# Reading an Antibody Interface with a DUF4276 Protein

How can an antibody cover a surface where greasy side chains lie among acids and bases? Nonpolar groups favor burial, while charged groups need water or a suitable partner. The target posing this problem is a DUF4276 domain-containing protein from Halobacteria, possibly one domain of it, and the binder is an antibody Fv.

Target sequence: MSHALFLVEGPDDDRFVKDVLEPEMDEHAEVFKYSEKPNDVVDQTIALFAGEHDSHYYVTDLDRGTDERGDCSNCDQRERHERRRYDIKSPFSILVAVDAVEGWYLAGVPDEMANEMAVYPPSDTTYVGKDEFVEVFCESDYESQEQLKIDITQKYEYDYDLARQRNDSFAYVADAVGL

Starting design: VH: EVQLQESGPSLVKPSQTLSLTCSVTGDISLLGDWSWIRKFPGNKLEYMGYIFPVDYTDYHPSLKSRISITRDTSKNQYYLQLNSVTTEDTATYYCARDELAYWGQGTSVTVSS VL: DIVLTQSPATLSVTPGDSVSLSCRASQSVSFKRHWYQQKSHESPRLLIKYGAYLESGIPSRFSGSGSGTDFTLSINSVETEDFGMYFCQQSYGDIVTFGGGTKLEIK

Predicted complex (target, then binder):
């Protein structure tokens, strides 16, 4: 079995990779969460494991309009920004979630599942960032955003074809990782 | 399946250094963190610290002056060294990986004259 | 350090009862809260991570709920293999800490 290395921001991305992407891939996914470590540790870890897997992916959110992550308005700008941040080189491919991984979570929720959950995502999730996800969550009976995300990926059946239709960045990532 | 096994002395004298080894078998990823935890008499668990790729370590502040966690990836072994032990260091010591998802069997250590 | 206080210290129940084990944090630990089981003479076993994520191989009678300051492990219809110690754990603070444990024992 081939092995893919995923560098992801945090637990929400880790869950998505492990529960949604990995089951449909021909590779086992190994995940490193980069936001939980000092930058120099992340930089050195990337350098140490470059070429140690069959595939290498760095996953990041576009996060349009957030000053904390720089002024990135498109995927190319976000890719260049992240490559500079950690000196990311070959063999890593940069995968950008638009507008954030929260959009990928909602993209795979079909109408029947939405009705059962009483959670109603938009038909175009490329504009879903953290604030937009909060709005969907707040209209629900869920105890927390984390419980909602966990149920989408663990309790219910994620709809990959719908997700490709609702979010072009998911469609790109699905092709890139071989779904 | 990854399996973890702690080994080392079961008895250490006060003021000595406690040295324990965590031996790892199975299909091993080098990406995860490796932690040491101890359980005192009375079932109190204390997280001691971890080591992460590129030998990044983070230790419990109360132990920071006398603890060392190291590794030898060529032997698939992770090590705990605790200097200047006292009877209050008597505990069962565990190694664990992947943010405490997988634990070893534990090894009982008594610090006594 | 973030202090986790578990209650009750001991629960005595009959198999088939449903139970809830409580953990209170001295400050919010957000979603970085976890539950472990430790049976006599065994190593701790992760049951629930991130508040509600059921670990692979753990029976669905286990569930997690609550908030970053007051969270609960529930066991629906306790089975004989469930007796033992249960610990909450947080990974939000600079230092990982555990609760003092709840002993689940047969009545």
């Amino acid at each position: 079995m081939s092995h893919a290395l995923f560098l992801v921001e945090g637990p929400d991305d880790d869950r998505f990779v492990k529960d949604v992407l990995e089951p449909e891939m021909d590779e086992h996914a190994e995940v490193f969460k980069y936001s939980e470590k000092p930058n120099d540790v992340v930089d050195q870890t990337i350098a140490l494991f470059a070429g140690e897997h069959d595939s290498h992916y760095y996953v990041t959110d576009l996060d349009r309009g957030t000053d904390e992550r720089g002024d990135c308005s498109n995927c190319d700008q976000r890719e260049r920004h992240e490559r500079r941040r950690y000196d990311i080189k070959s063999p890593f491919s940069i995968l950008v979630a638009v507008d954030a991984v929260e959009g990928w979570y909602l993209a795979g929720v079909p109408d029947e599942m939405a009705n059962e959950m009483a959670v109603y995502p938009p038909s175009d999730t490329t504009y879903v960032g953290k604030d937009e996800f909060v709005e969907v969550f707040c209209e629900s009976d869920y105890e927390s955003q984390e419980q909602l995300k966990i149920d989408i990926t663990q309790k219910y059946e994620y709809d990959y074809d719908l997700a490709r239709q609702r979010n072009d960045s998911f469609a790109y990532v699905a092709d890139a990782v071989g779904l | 399946e990854v399996q973890l096994q702690e080994s080392g002395p079961s008895l250490v004298k006060p003021s000595q250094t406690l040295s324990l080894t965590c031996s790892v078998t199975g299909d091993i990823s080098l990406l995860g963190d490796w932690s040491w935890i101890r359980k005192f008499p009375g079932n109190k668990l204390e997280y001691m610290g971890y080591i992460f790729p590129v030998d990044y370590t983070d230790y419990h502040p109360s132990l920071k002056s006398r603890i060392s966690i190291t590794r030898d990836t060529s032997k698939n072994q992770y090590y705990l060294q605790l200097n200047s032990v006292t009877t209050e260091d008597t505990a069962t010591y565990y190694c664990a990986r992947d943010e405490l998802a997988y634990w070893g069997q534990g090894t009982s250590v008594t610090v006594s004259s | 350090d973030i202090v986790l206080t578990q209650s009750p210290a001991t629960l005595s129940v009959t198999p088939g009862d449903s139970v809830s084990l409580s953990c209170r944090a001295s400050q919010s630990v957000s979603f970085k809260r976890h539950w472990y089981q430790q049976k006599s003479h065994e190593s701790p076993r992760l049951l629930i991570k991130y508040g509600a994520y059921l670990e692979s191989g753990i029976p669905s009678r286990f569930s997690g709920s609550g908030s970053g300051t007051d969270f609960t492990l529930s066991i629906n219809s306790v089975e004989t293999e469930d007796f033992g110690m249960y610990f909450c754990q947080q990974s939000y603070g600079d230092i990982v800490t555990f609760g003092g444990g709840t002993k689940l024992e047969i009545k």

The structures are predictions, and every outcome comes from a model's rating of the interface, with nothing measured at the bench. Numbering runs sequentially along each chain. Each trial alters the current lead, initially the starting design, and is compared with it.

## The heavy-chain loops and their light-chain neighbors

Problem: Trial 1 changes heavy-chain S to A at position 29, L to G at 30 and E to D at 99, plus light-chain Y to F at 50. What happens?

Solution: Predicted binding is far weaker, and the model cannot place the antibody reliably. In the lead, heavy-chain S29 hydrogen-bonds to target E30 and L30 rests on target F49. Target K33 takes a salt bridge from heavy-chain E99 and a hydrogen bond from light-chain Y50. All four side chains shrink, so blame cannot be assigned.

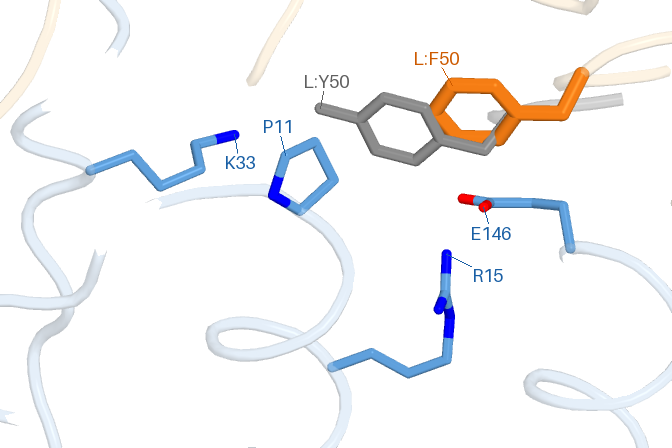
Light-chain Y to F at 50 near target P11 and K33, with the old side chain gray, the new orange and target residues blue. These views use one predicted model apiece and draw its polar contacts as dashes; the discussion ignores those that don't recur across predictions.

Problem: Trial 2 changes heavy-chain L to A at position 31, in CDR-H1. How does it rank?

Solution: It ranks much lower, with no dependable pose. Leucine lies against target L5, E30 and F49, and alanine's methyl group is probably too small to fill that largely nonpolar space.

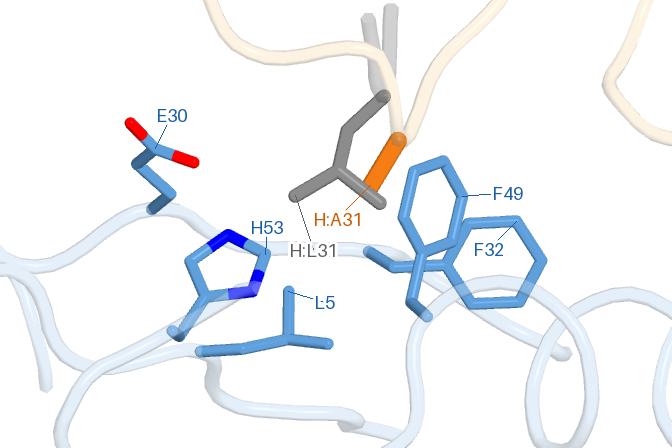
Heavy-chain L to A at 31 near target L5, E30 and F49.

Problem: Trial 3 combines heavy-chain S to R at position 29, Y to F at 56 and E to I at 99 with light-chain Y to R at 50. What follows?

Solution: A large predicted loss follows, and the docking is uncertain. Both partners of target K33 are replaced, one by a positive charge that could repel it, though no substitution is isolated.

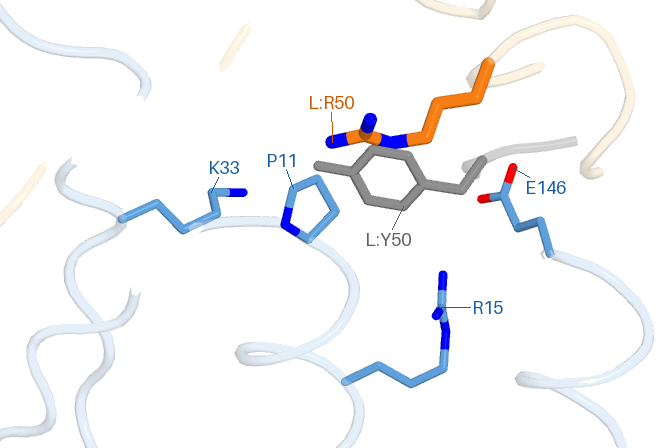
Light-chain Y to R at 50 near target P11, R15 and K33.

Problem: Trial 4 changes heavy-chain Y to N at position 56, in CDR-H2. What is the effect?

Solution: Predicted affinity is far lower, and no trustworthy pose emerges. Tyrosine covers target P38 and V41, a nonpolar patch that short, polar asparagine presumably cannot shield.

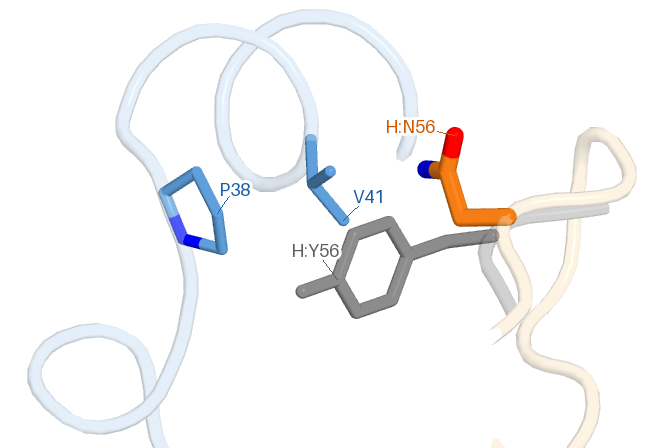
Heavy-chain Y to N at 56, overlaid on the earlier pose, near target P38 and V41.

## The light-chain loops and CDR-H1

Problem: Trial 5 changes light-chain E to L at position 55, in CDR-L2. How does it fare?

Solution: It ranks far higher and becomes the current lead. Neither residue touches the target consistently, and the only new encounter brings light-chain K49 near the like-charged target K33. The contacts do not explain this gain.

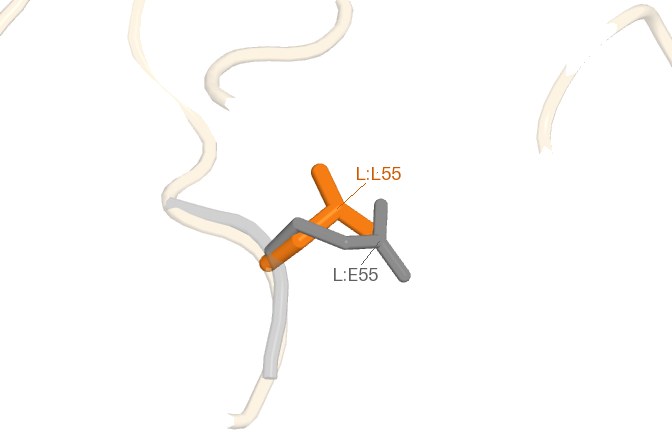
Light-chain E to L at 55, with no target residue close enough to draw.

Problem: Trial 6 changes heavy-chain F to I at position 52 and E to Q at 99, plus light-chain F to I at 31 and A to K at 52. What results?

Solution: The variant is far inferior by the score, and it docks differently. Heavy-chain 52 leaves target F32, K37 and V41, while 99 trades its salt bridge for contacts with target E22 and H28. Light-chain 31 moves from target P11 and E146 to Q154. Light-chain K52 pairs with target E157, but a fresh salt bridge need not mean a better interface.

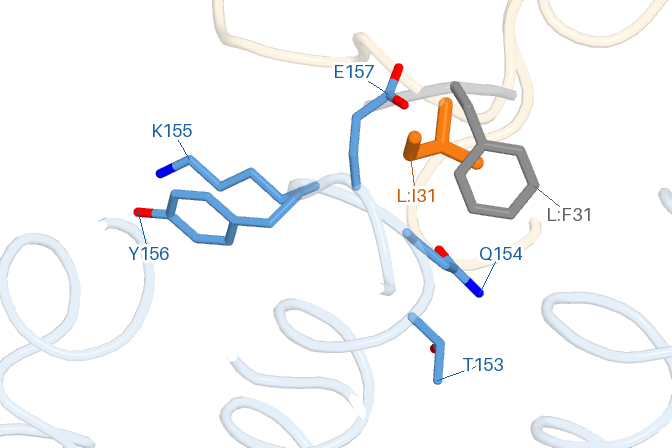
Light-chain F to I at 31 near target Q154 and E157, with the old binder overlaid on the new pose.

Problem: Trial 7 changes heavy-chain S to K at position 29, in CDR-H1. What happens?

Solution: Predicted binding is stronger, and K29 is carried forward. Serine's hydrogen bond to target E30 gives way to lysine lying against that residue. Heavy-chain L30 and L31 gain backbone hydrogen bonds to target E30, and heavy-chain V54 reaches target L48, suggesting better-seated loops.

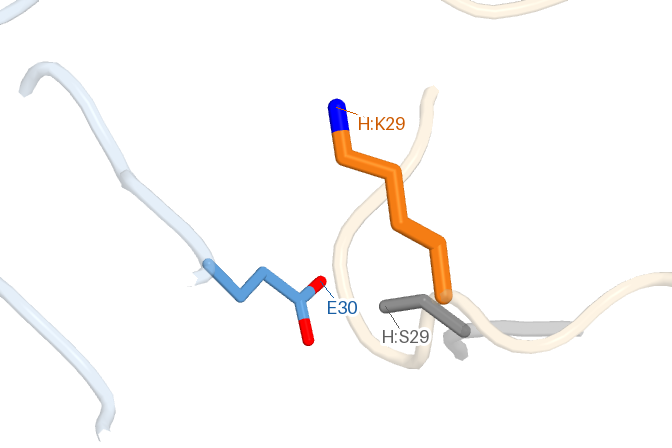
Heavy-chain S to K at 29 beside target E30.

Problem: Trial 8 changes heavy-chain L to Y at position 30. How does it compare?

Solution: It ranks far lower. Leucine contacts target F49 and H53 and makes a backbone hydrogen bond to target E30. Tyrosine merely grazes E30, and heavy-chain K29 loses its contact too. The rigid ring may unseat the loop.

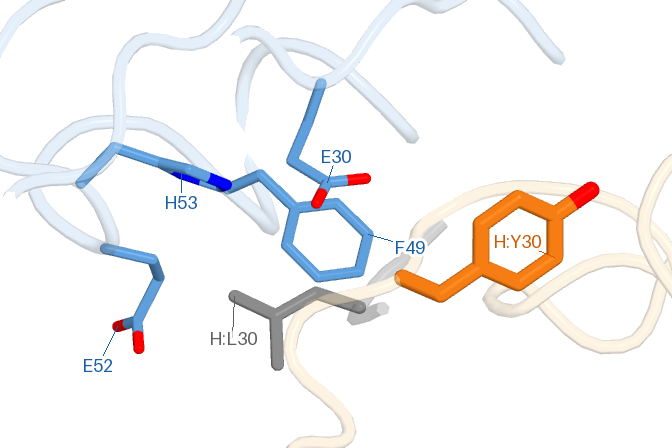
Heavy-chain L to Y at 30 near target E30, F49 and H53.

## The F49 patch and the R15 surface

Problem: Trial 9 changes heavy-chain L to I at position 31, V to Y at 54 and Y to S at 56, plus light-chain Y to E at 53. What follows?

Solution: Predicted affinity is much lower, and the placement is unreliable. Serine may leave target P38 and V41 uncovered, echoing trial 4, and tyrosine may crowd target Q44 and L48. Neither idea is tested separately.

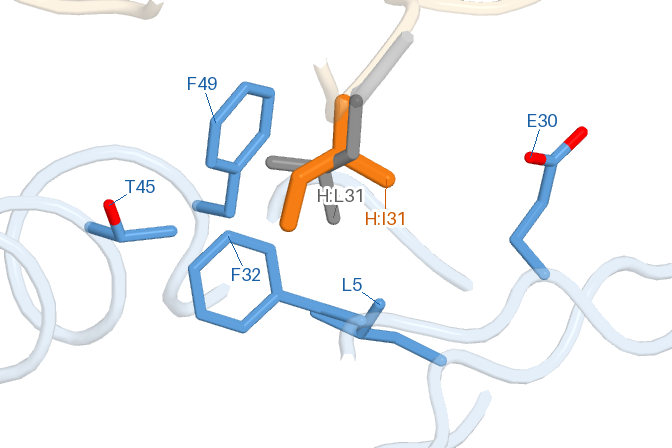
Heavy-chain L to I at 31 near target L5, F32 and F49.

Problem: Trial 10 changes light-chain Y to K at position 53, in CDR-L2. What is the outcome?

Solution: The predicted loss is large, with no credible pose. Tyrosine lies against target R15, D19, I150 and Q154 and hydrogen-bonds to D19. Lysine plausibly brings an unwelcome positive charge beside R15.

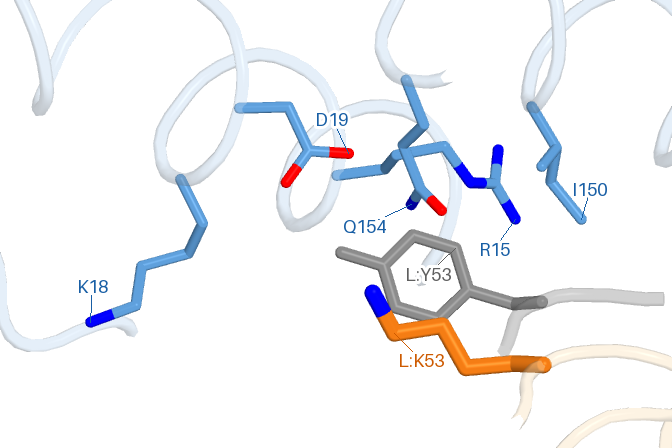
Light-chain Y to K at 53 near target R15, K18 and D19.

Problem: Trial 11 changes heavy-chain L to I at position 31 and P to V at 53, plus light-chain R to L at 33 and Y to E at 53. How does it rank?

Solution: It ranks higher, and all four substitutions enter the current lead. Heavy-chain I31 keeps target L5 and F49 and adds F32 and T45, while V53 stays on F49. Light-chain E53 forms a salt bridge with target R15, despite nearing acidic D19. Light-chain 33 has no lasting contact before or after. Credit belongs to the set: two of these substitutions also appear in trial 9, so context matters.

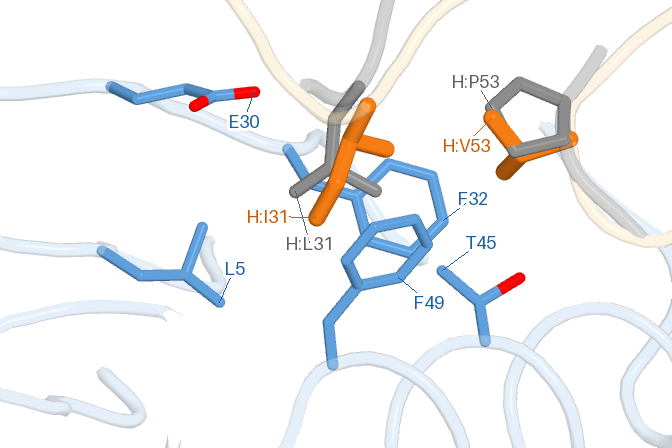
Heavy-chain L to I at 31 and P to V at 53 near target F32, T45 and F49.

## CDR-L1

Problem: Trial 12 changes light-chain F to L at position 31. What happens?

Solution: Predicted binding is weaker. Phenylalanine spans target P11 and E146, whereas leucine keeps only E146. The flat ring probably suits the proline better.

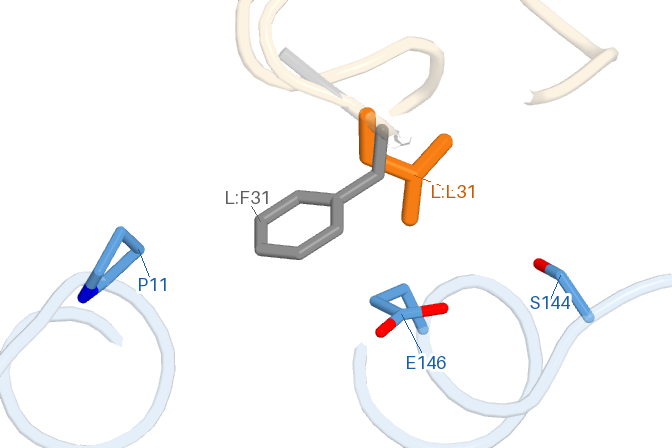
Light-chain F to L at 31 near target P11 and E146.

Problem: Trial 13 changes light-chain S to D at position 30. What is the effect?

Solution: The ranking is essentially unchanged, and the lead stays. Neither residue makes a steady target contact, so the added charge probably faces water.

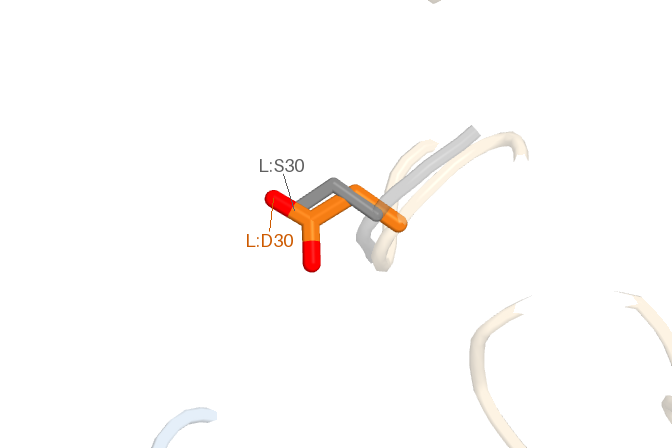
Light-chain S to D at 30, with no target residue close enough to draw.

## Across CDR-H1, CDR-H2 and CDR-L2

Problem: Trial 14 changes heavy-chain I to Y at position 31 and V to A at 53, plus light-chain Y to S at 50 and A to Y at 52. What results?

Solution: It is far inferior by the score and lacks a convincing pose. Both heavy-chain substitutions reshape the packing around target F49, light-chain 50 gives up the ring covering target P11, and light-chain 52 adds bulk where alanine only brushes the target. Any could contribute.

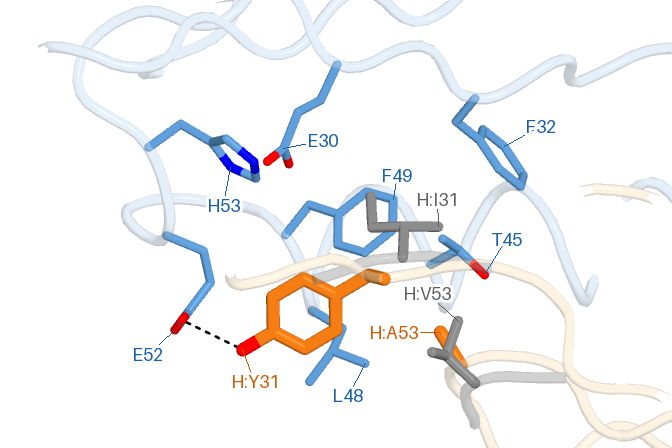
Heavy-chain I to Y at 31 and V to A at 53 near target F32, T45 and F49.

Problem: Trial 15 changes heavy-chain Y to L at position 50, V to I at 54 and Y to R at 56, plus light-chain Y to F at 50. How does it fare?

Solution: Predicted affinity is lower. Heavy-chain R56 keeps target P38 and V41 and pairs with D40, and heavy-chain I54 adds target V41. However, heavy-chain 50 loses target K37, light-chain 50 loses its hydrogen bond to target K33, and CDR-H1 loses contacts with target E30 and F49. These losses apparently outweigh the additions.

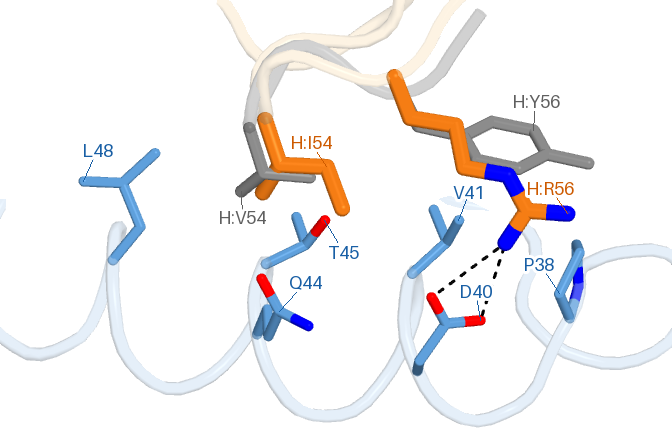
Heavy-chain V to I at 54 and Y to R at 56 near target P38, D40, V41 and Q44.

Problem: Trial 16 changes heavy-chain I to L at position 28, L to R at 30 and V to T at 54, plus light-chain L to R at 54. What follows?

Solution: It ranks about level, so the lead stands. Flexible heavy-chain R30 retains target E30 and F49 and hydrogen-bonds to the target E52 backbone, while heavy-chain T54 adds target T45. Heavy-chain 28 leaves target H28, and light-chain 54 loses its backbone bond to target Q154. The effects may cancel.

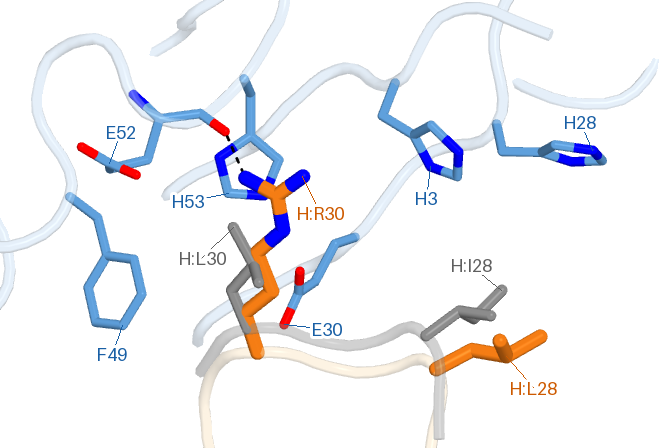
Heavy-chain L to R at 30 and I to L at 28 near target H28, E30, F49 and E52.

## What this target asks of a binder

The best design comes from trial 11 and ranks far above the start, with a confidently predicted interface. It carries heavy-chain K29, I31 and V53 and light-chain L33, E53 and L55.

Final design: VH: EVQLQESGPSLVKPSQTLSLTCSVTGDIKLIGDWSWIRKFPGNKLEYMGYIFVVDYTDYHPSLKSRISITRDTSKNQYYLQLNSVTTEDTATYYCARDELAYWGQGTSVTVSS VL: DIVLTQSPATLSVTPGDSVSLSCRASQSVSFKLHWYQQKSHESPRLLIKYGAELLSGIPSRFSGSGSGTDFTLSINSVETEDFGMYFCQQSYGDIVTFGGGTKLEIK

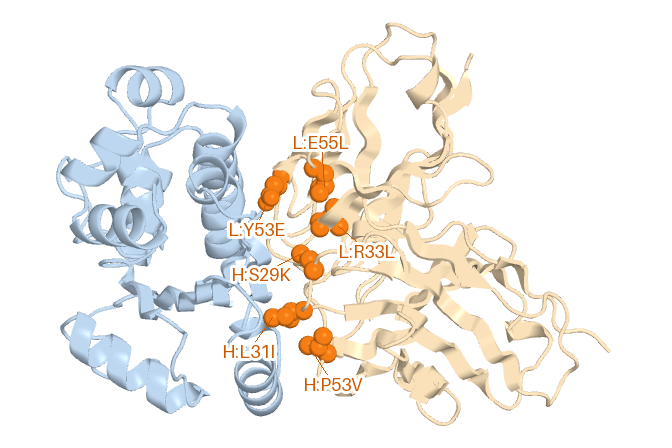
The final complex, with the target pale blue, the binder pale orange and side chains that differ from the start as orange spheres.

On the heavy chain, the predictions favor lysine at 29, a flexible side chain such as leucine at 30, and leucine or isoleucine at 31, seating CDR-H1 against target E30 and F49. Tyrosine at 56 suits target P38 and V41. F52 and E99 persist in every lead, though neither is tested alone.

On the light chain, they favor phenylalanine at 31 over target P11 and, for unexplained reasons, leucine at 55. Y50 supplies a hydrogen bond to target K33, and tyrosine or, in the right company, glutamate fits at 53 beside target R15.

The predictions disfavor alanine at heavy-chain 31, tyrosine at heavy-chain 30, a short polar residue at heavy-chain 56, leucine at light-chain 31 and lysine at light-chain 53.